Designing a small binder for a fascin domain-containing protein from Paenibacillus

A surface that mixes greasy side chains with charges and exposed backbone asks two things of a binder: to cover the nonpolar parts closely, and to replace the hydrogen bonds to water that the polar parts give up. This site on a fascin domain-containing protein from Paenibacillus posed that problem across several strands and loops. All the effects described here were judged at the interfaces of computer-predicted structures, and neither structures nor outcomes were measured.

Target sequence: MAIKVSLRSVDGLYYMSAEGGGGREIVANRRSVGPWETFWLHFADLWSDIVYFKTFDNQYVLTAENGGGDLIVANRHQVGPWELFRIDNFANNLISLQASSGHYVCFNQGGNDLVIANRNERGPWESIIIELL

Starting binder, an 89-residue miniprotein: MKKIVQESEDGTRVEIIFLDEDKGKFRIVIYRKGRRYELDFETSNPKVRRNAILLGLLVGQARDDEKFEKFLEFLRELYEYAKKKREKQ

A model of the two together, with the target as the first chain:
Amino acid sequence: MAIKVSLRSVDGLYYMSAEGGGGREIVANRRSVGPWETFWLHFADLWSDIVYFKTFDNQYVLTAENGGGDLIVANRHQVGPWELFRIDNFANNLISLQASSGHYVCFNQGGNDLVIANRNERGPWESIIIELL
Amino acid sequence: MKKIVQESEDGTRVEIIFLDEDKGKFRIVIYRKGRRYELDFETSNPKVRRNAILLGLLVGQARDDEKFEKFLEFLRELYEYAKKKREKQ
């Protein structure tokens, strides 16, 4: 099951973007949604909290480098352990994502910067607005 | 009684009503284009509850009828899964 979504900082200002449409780092530097800010959310199954994301053209899968503690990149084509995230919907359309290491995905600096799976606790920078496209 | 409410610019409204937290009962209500859709979930599985809530909120954001119906069917699929699991206990 795949759902087309956007992911943005909790202040609503910055969208997660696959630079170049994929093959590179994930950044949170765009103020509107185009193809590069469009992701396919996939549930491993509807009854689990394990998900993965593909770029808009389905060519790349989002990866937590080293399984976490490092950057989020869109340079893989296959789903392995580093491409799986635990999703939590903790308020309204706010989610958190944890890499396999347990680190939370963080909009570094709150946005307008890289996306990094490096935090041990959920704060504002790890609170992500998810919206259907 | 706890309740989540989402109201979209096109007037679509989603309500998630926590009827009985000890029994894992909650209701998802969607009001869209003069129609009302209701699913009463009962599940002890927190992952099913979490996904049902997320899907309910995302379904309520669908701007066209084809997308709405597609994602409403995903929500119904999760509902039927939870119902079957409860009946087999």
């Amino acid at each position: 099951m795949a759902i087309k979504v956007s992911l943005r900082s909790v202040d609503g200002l910055y969208y997660m973007s696959a630079e170049g449409g994929g093959g590179r780092e994930i950044v949170a530097n765009r103020r509107s949604v185009g193809p590069w800010e469009t992701f396919w959310l996939h549930f491993a199954d509807l009854w689990s909290d394990i998900v993965y994301f593909k770029t808009f053209d389905n060519q790349y899968v989002l990866t937590a480098e080293n399984g976490g503690g490092d950057l989020i990149v869109a340079n893989r084509h296959q789903v392995g352990p580093w491409e799986l995230f635990r999703i939590d919907n903790f308020a309204n359309n706010l989610i958190s994502l944890q890499a396999s290491s347990g680190h939370y995905v963080c909009f570094n600096q709150g946005g307008n910067d890289l996306v990094i799976a490096n935090r041990n606790e959920r704060g504002p920078w790890e609170s992500i607005i998810i919206e259907l496209l | 009684m706890k309740k989540i409410v989402q109201e979209s610019e096109d007037g679509t409204r989603v309500e998630i009503i926590f009827l009985d937290e000890d029994k894992g009962k909650f209701r998802i209500v969607i009001y869209r284009k003069g129609r009302r859709y209701e699913l009463d979930f009962e599940t002890s599985n927190p992952k099913v509850r979490r996904n049902a809530i997320l899907l309910g909120l995302l379904v309520g954001q669908a701007r066209d009828d084809e997308k709405f119906e597609k994602f409403l069917e995903f929500l119904r699929e999760l509902y039927e899964y939870a119902k079957k699991k409860r009946e087999k206990q």

The binder met the target mainly through two helices. The first ran from the target's W47, S48 and D49, past F43, D88, N89 and N92, to I3, E131 and L132. The second lay against the target's chain ends and reached L46 and W47. Each mutant was made from the best design so far and compared with it, and every mutation named is in the binder.

The first mutant, I4T, left predicted binding about where it was. In the binder's first strand, isoleucine had rested against the target's N92, which the smaller, more polar threonine only grazed. That contact apparently mattered little, and the starting design was retained.

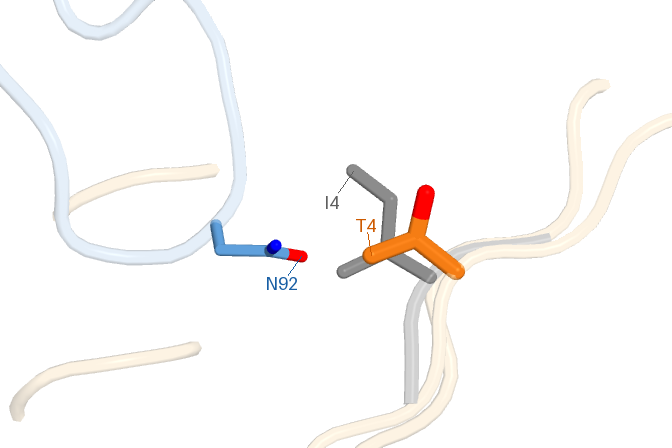
I4T beside the target's N92, with the old side chain in gray, the new one in orange and target residues in blue. Only one of the repeated predictions is pictured each time, with dashes for its possible hydrogen bonds; the text goes by what most predictions agree on, which may be fewer bonds.

K70R, in the second helix, also made no real difference in the model. Neither lysine nor arginine held a steady contact with the target, and the swap preserved the positive charge. It was not kept.

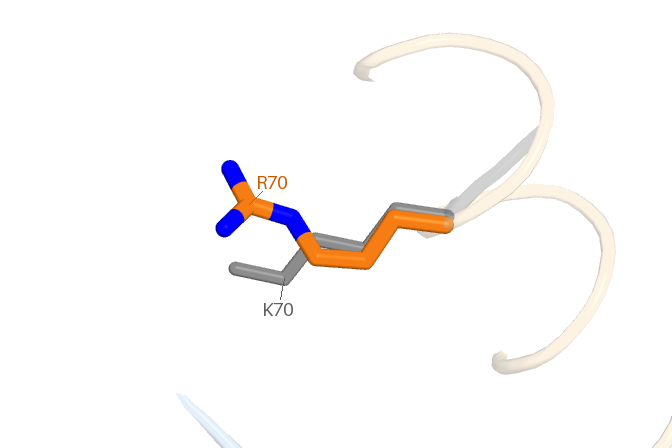
K70R, with no target residue near enough to be drawn.

Combining V59A, K70R and F74L gave a large predicted gain. Position 59, in the first helix, had no lasting target contact before or after, and neither did position 70. In the second helix, F74 had lain against the target's M1, while leucine reached both M1 and L46. An aliphatic side chain may fit better between those flexible nonpolar partners, but V59A could have acted through the binder's own packing, so the credit cannot be assigned. All three mutations were carried forward.

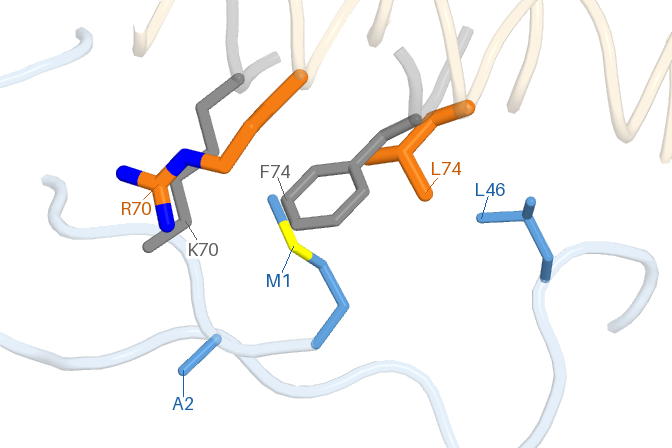
F74L and K70R with the target's M1, A2 and L46.

With L57H, the binder was less likely to bind, by the model. Leucine in the first helix had leaned on the target's N92. Histidine kept that contact and added a hydrogen bond to the N92 backbone, but the salt bridge between the binder's K47 and the target's D49 disappeared. The new bond, which had to compete with water, evidently did not pay for the other changes, and leucine stayed.

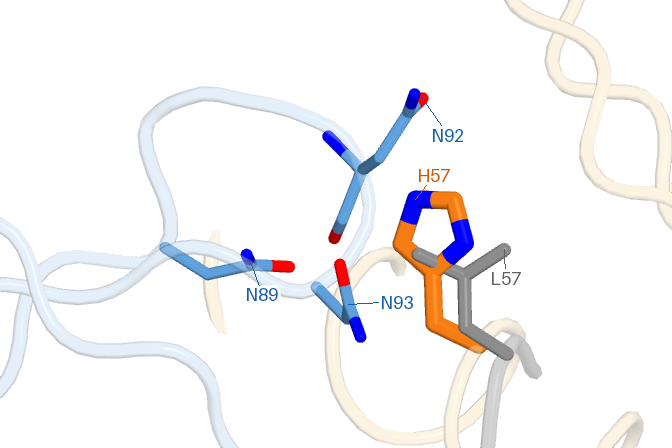
L57H with the target's N89, N92 and N93.

The modelled interface deteriorated sharply with N51L and L58D, both in the first helix, and the binder could no longer be placed reliably. N51 had touched the target's F43 and hydrogen-bonded to the backbone of L46 and S48, bonds a leucine side chain cannot make. L58 had sat against the target's I3 and L132, where aspartate would put a charge among hydrocarbons. Either mismatch could have been responsible, and both mutations were discarded.

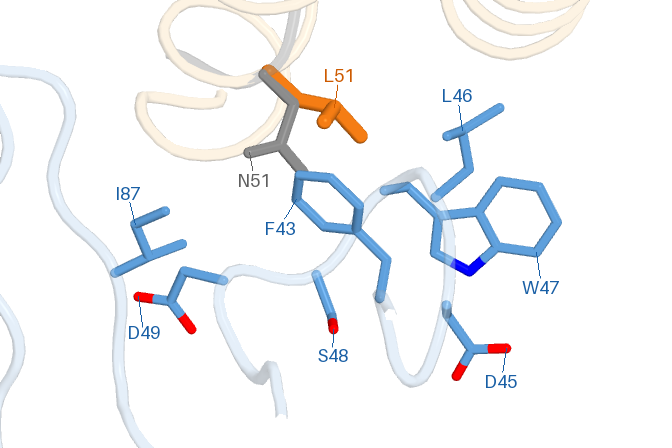
N51L, laid onto the earlier design's pose, with the target's F43, D45, L46, W47, S48, D49 and I87.

Q6R, E42Q and L57H together made a much poorer predicted binder. In the first strand, arginine brushed the target's N92 and N93, where glutamine had made no steady contact. Position 42, in the fourth strand, stayed off the interface, and H57 met N92 without the hydrogen bond seen earlier. Histidine had already been unfavorable alone, but these contacts did not explain the size of the loss. None was kept.

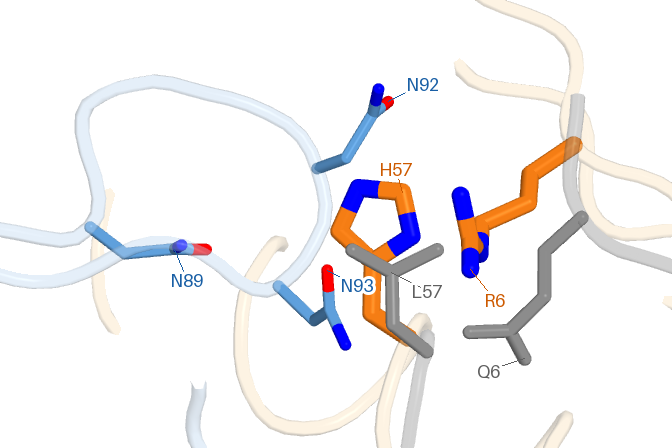
L57H and Q6R with the target's N89, N92 and N93.

K67S was predicted to diminish binding greatly. From the second helix, lysine had lain along the target's L132 and hydrogen-bonded to the backbone of the terminal L133. Serine made neither contact, presumably being too short to reach in this pose, so lysine remained.

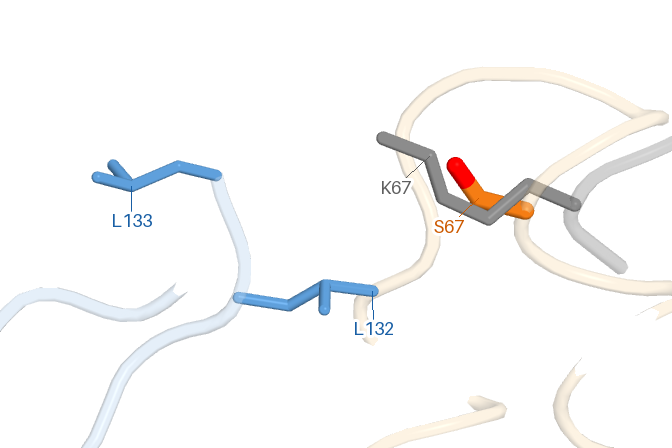
K67S with the target's L132 and L133.

R86L produced neither a predicted gain nor a loss. This position near the end of the second helix did not engage the target with either side chain, so trading charge for hydrocarbon had little to act on. The best design so far was unchanged.

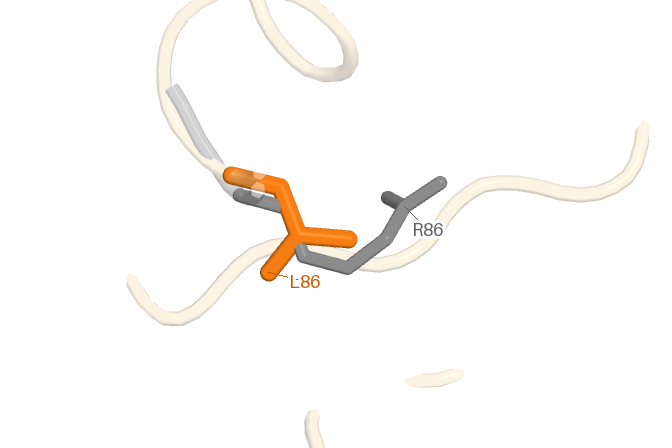
R86L, with no target residue within drawing range.

L58Y brought a large predicted loss. Leucine had fitted against the target's I3 and L132, whereas the tyrosine mutant had no dependable bound arrangement. A rigid ring with a polar tip was probably too much for that nonpolar space, and the mutation was dropped.

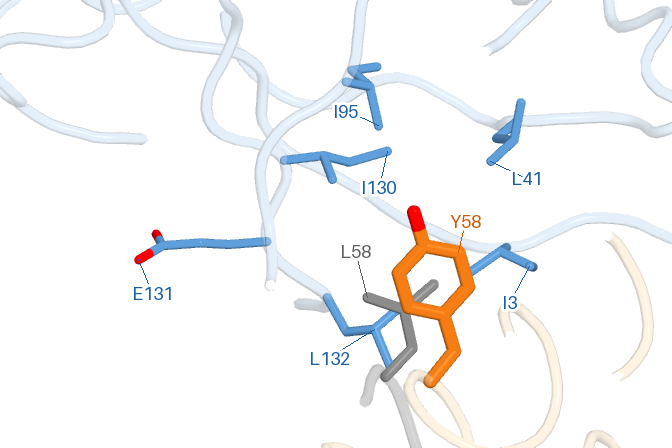
L58Y with the target's I3, L41, I95, I130, E131 and L132.

F71Y left the binder far less likely to bind, by the model. Phenylalanine had contacted the same target pair, I3 and L132, from the second helix, and with tyrosine the complex became uncertain. Since the only addition was a hydroxyl, the likely trouble was crowding or the burial of a polar group without a partner. It too was rejected.

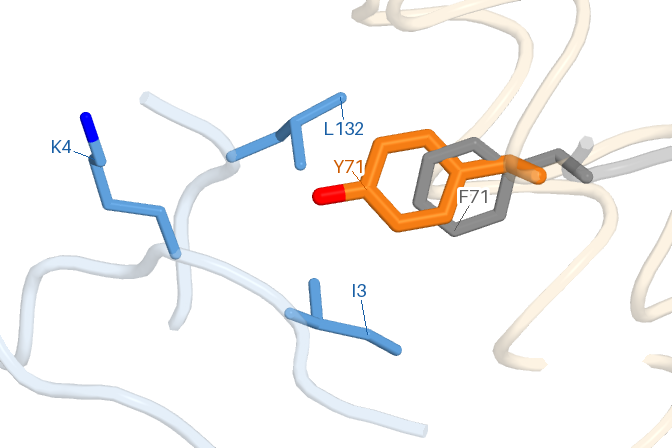
F71Y with the target's I3, K4 and L132.

The modelled interface improved with K47P. Lysine had formed a salt bridge with the target's D49; proline gave that up and nestled against S48 and D49. Proline is often comfortable at the start of a helix, as here, and its compact ring and rigid backbone may have been worth more than an exposed ion pair. This became the best design so far.

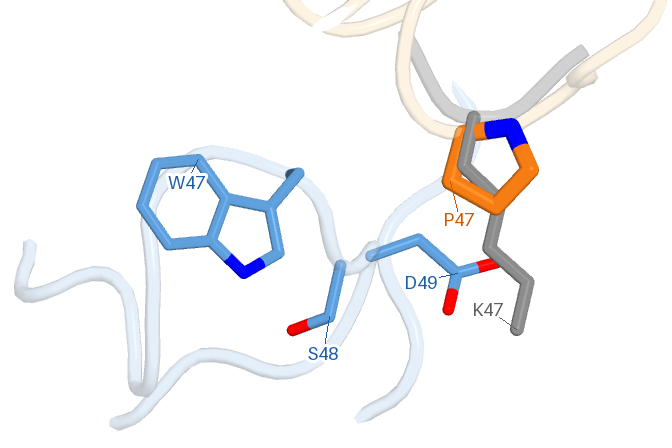
K47P with the target's W47, S48 and D49.

F71V was predicted to boost binding. Valine kept the contact with the target's L132 but lost that with I3, and its neighbors shifted. The binder's R50 gained a salt bridge to the target's D49, L55 met F43, and L58 met E131, while R50 drew back from close packing with D88, and Q61 and K67 from L132. Taken with the tyrosine result, this suggested a tight spot where a smaller nonpolar side chain let the helices settle. Valine was carried forward.

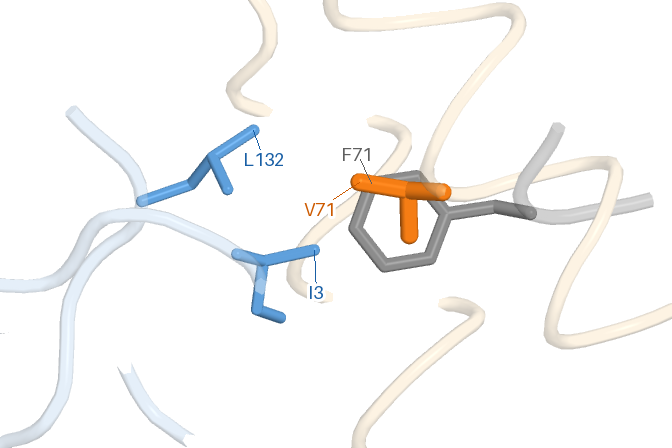
F71V with the target's I3 and L132.

N45S, L57T and R70Q together left the modelled interface about as good as before. Serine, in a binder loop, lost a faint contact with the target's W47. Threonine exchanged leucine's contact with N92 for a hydrogen bond to N89 and a contact with N93. R70 had by now reached the target's I3 and the backbone of A2, and glutamine retained only the A2 hydrogen bond. Gains and losses may have cancelled, and the set was not adopted.

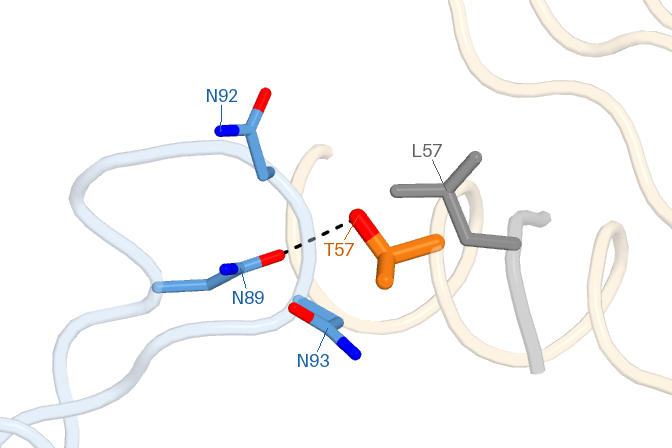
L57T with the target's N89, N92 and N93.

Q6R alone had no appreciable effect on predicted binding. Unlike glutamine, arginine reached the target's N92 and hydrogen-bonded to it, and the binder's Q61 came against E131. A bond at the rim, where water is a ready substitute, may be worth little, and the mutation was set aside.

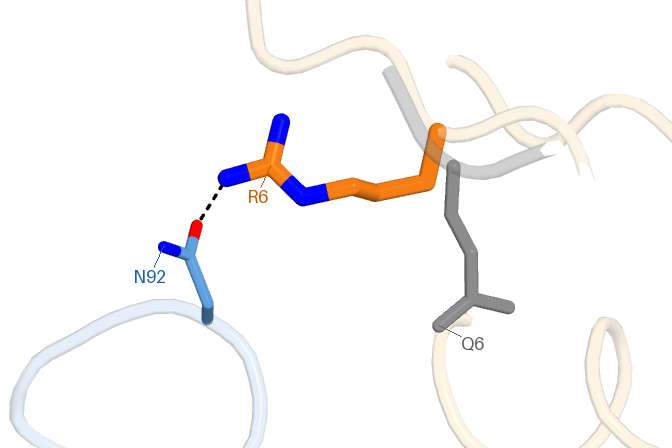
Q6R with the target's N92.

Pairing Q6R with K67S yielded a better predicted binder. R6 again hydrogen-bonded to the target's N92. K67 had by this stage been merely touching L133, without its earlier hydrogen bond, and serine lay against L132 instead. The binder's Q61 met E131, and R70 moved against the target's W40, though also near the like-charged K4. Because Q6R alone had been neutral, the gain seemed to need serine, with or without help from arginine. K67S had been very costly before K47P and F71V, so lysine had perhaps become dispensable as the pose shifted. Both mutations were kept.

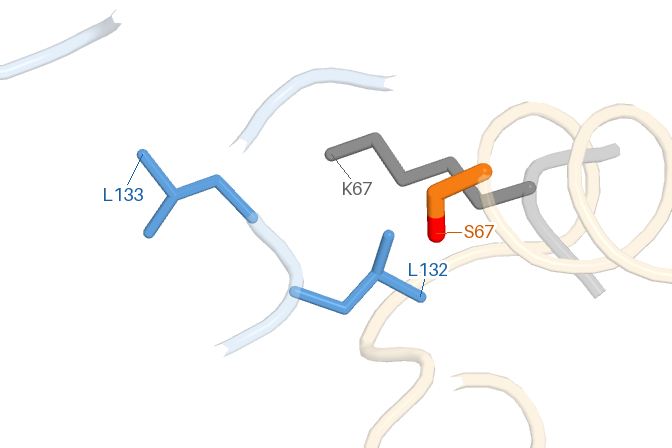
K67S with the target's L132 and L133.

A predicted loss followed from L57Q, R70Y and L78K. Glutamine, like histidine before it, added a hydrogen bond to the target's N92 backbone. Tyrosine removed the charge near K4 but gave up W40 and only skimmed M1, A2 and I3. In the second helix, L78 had touched the target's L46; lysine reached F43 as well and bonded to the L46 backbone. Meanwhile the binder's N51 lost its bond to that backbone, and L74 and E77 lost touch with L46. Disruption around L46 was a plausible cause, though no mutation was isolated, and none was retained.

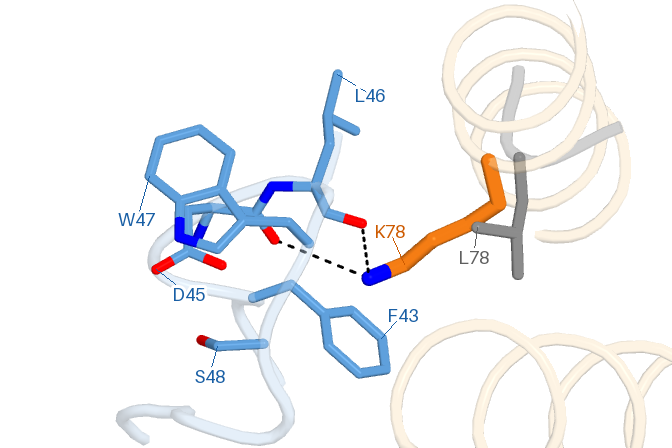
L78K with the target's F43, D45, L46, W47 and S48.

The mutant carrying L54I, R63E and Y81I was a poorer predicted binder. Isoleucine at 54, in the first helix, added the target's I87 to the existing N89 contact, and glutamate at 63, in a loop, lost a slight touch on L132. At 81, in the second helix, isoleucine met L46 and W47, where tyrosine had met W47. The broader contacts did not explain the loss, although beta-branched residues suit helices less well and an aromatic partner for the tryptophan was gone. The set was discarded.

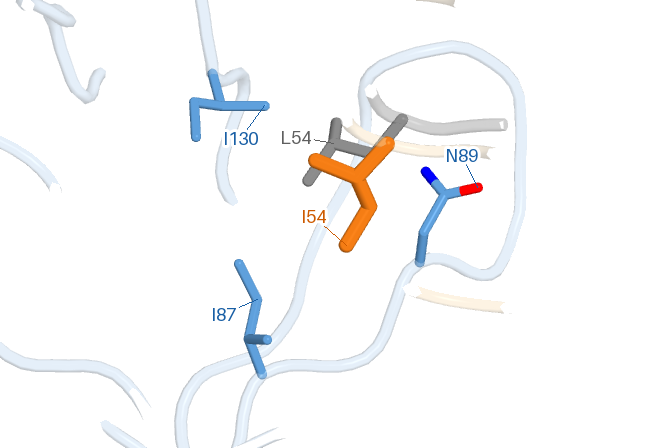
L54I with the target's I87, N89 and I130.

V48P, R50K and L57M, all in the first helix, barely altered the prediction. Proline preserved valine's contact with the target's W47, and methionine preserved leucine's with N92. Lysine kept the salt bridge to D88 but not the one to D49, while the binder's A82 and K85 came against W47. Most roles were still filled, which may explain the tie, and the mutations were not taken up.

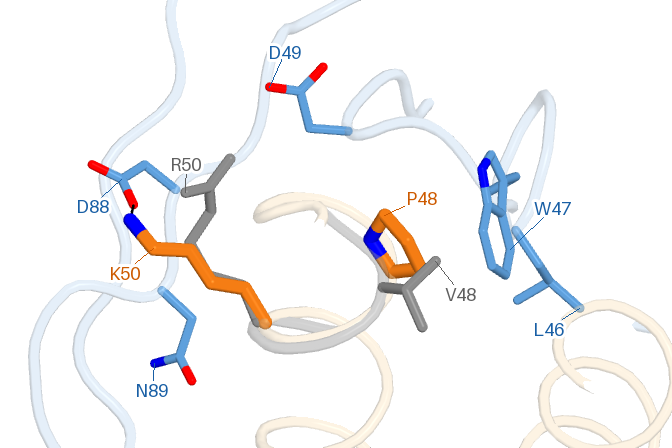
R50K and V48P with the target's L46, W47, D49, D88 and N89.

The best design overall was therefore the one reached by adding Q6R and K67S, which also carried K47P, V59A, K70R, F71V and F74L. It was a far better predicted binder than the start, with a confidently modelled interface.

Final binder sequence: MKKIVRESEDGTRVEIIFLDEDKGKFRIVIYRKGRRYELDFETSNPPVRRNAILLGLLAGQARDDESFERVLELLRELYEYAKKKREKQ

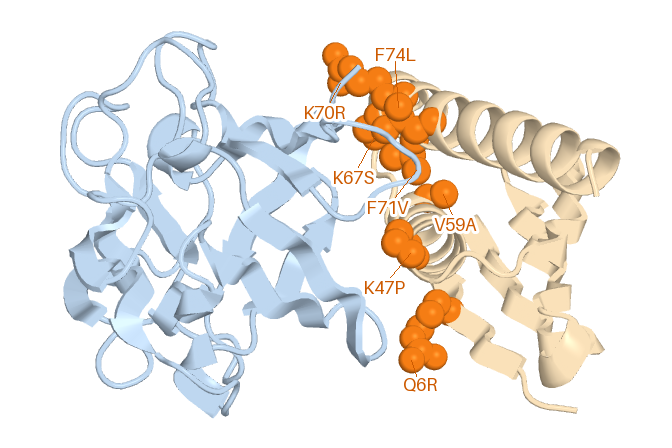
The whole final complex, with the target in pale blue, the binder in pale orange and side chains that differ from the start as orange spheres.

For this target, the predictions favor modestly sized nonpolar side chains against its I3 and L132: leucine at binder position 58 and valine at 71, with tyrosine avoided at both. Around the target's M1, L46 and W47, they favor a nonpolar cover from the binder's V48, L74, L78 and Y81, with proline at 47 against S48 and D49. The polar anchors of the best design were N51, bonded to the target's L46 and S48 backbone, and a positive side chain at 50 facing D49 and D88, though neither was tested alone.

At the rim, leucine at 57 suited the target's N92, with methionine or threonine tolerated in combinations and histidine best avoided. Position 67 depended on its setting, favoring lysine early and serine once R6, P47 and V71 were present. Above all, the predictions favor close fit over added bulk or extra hydrogen bonds, and argue against putting polar or charged groups into the nonpolar patches.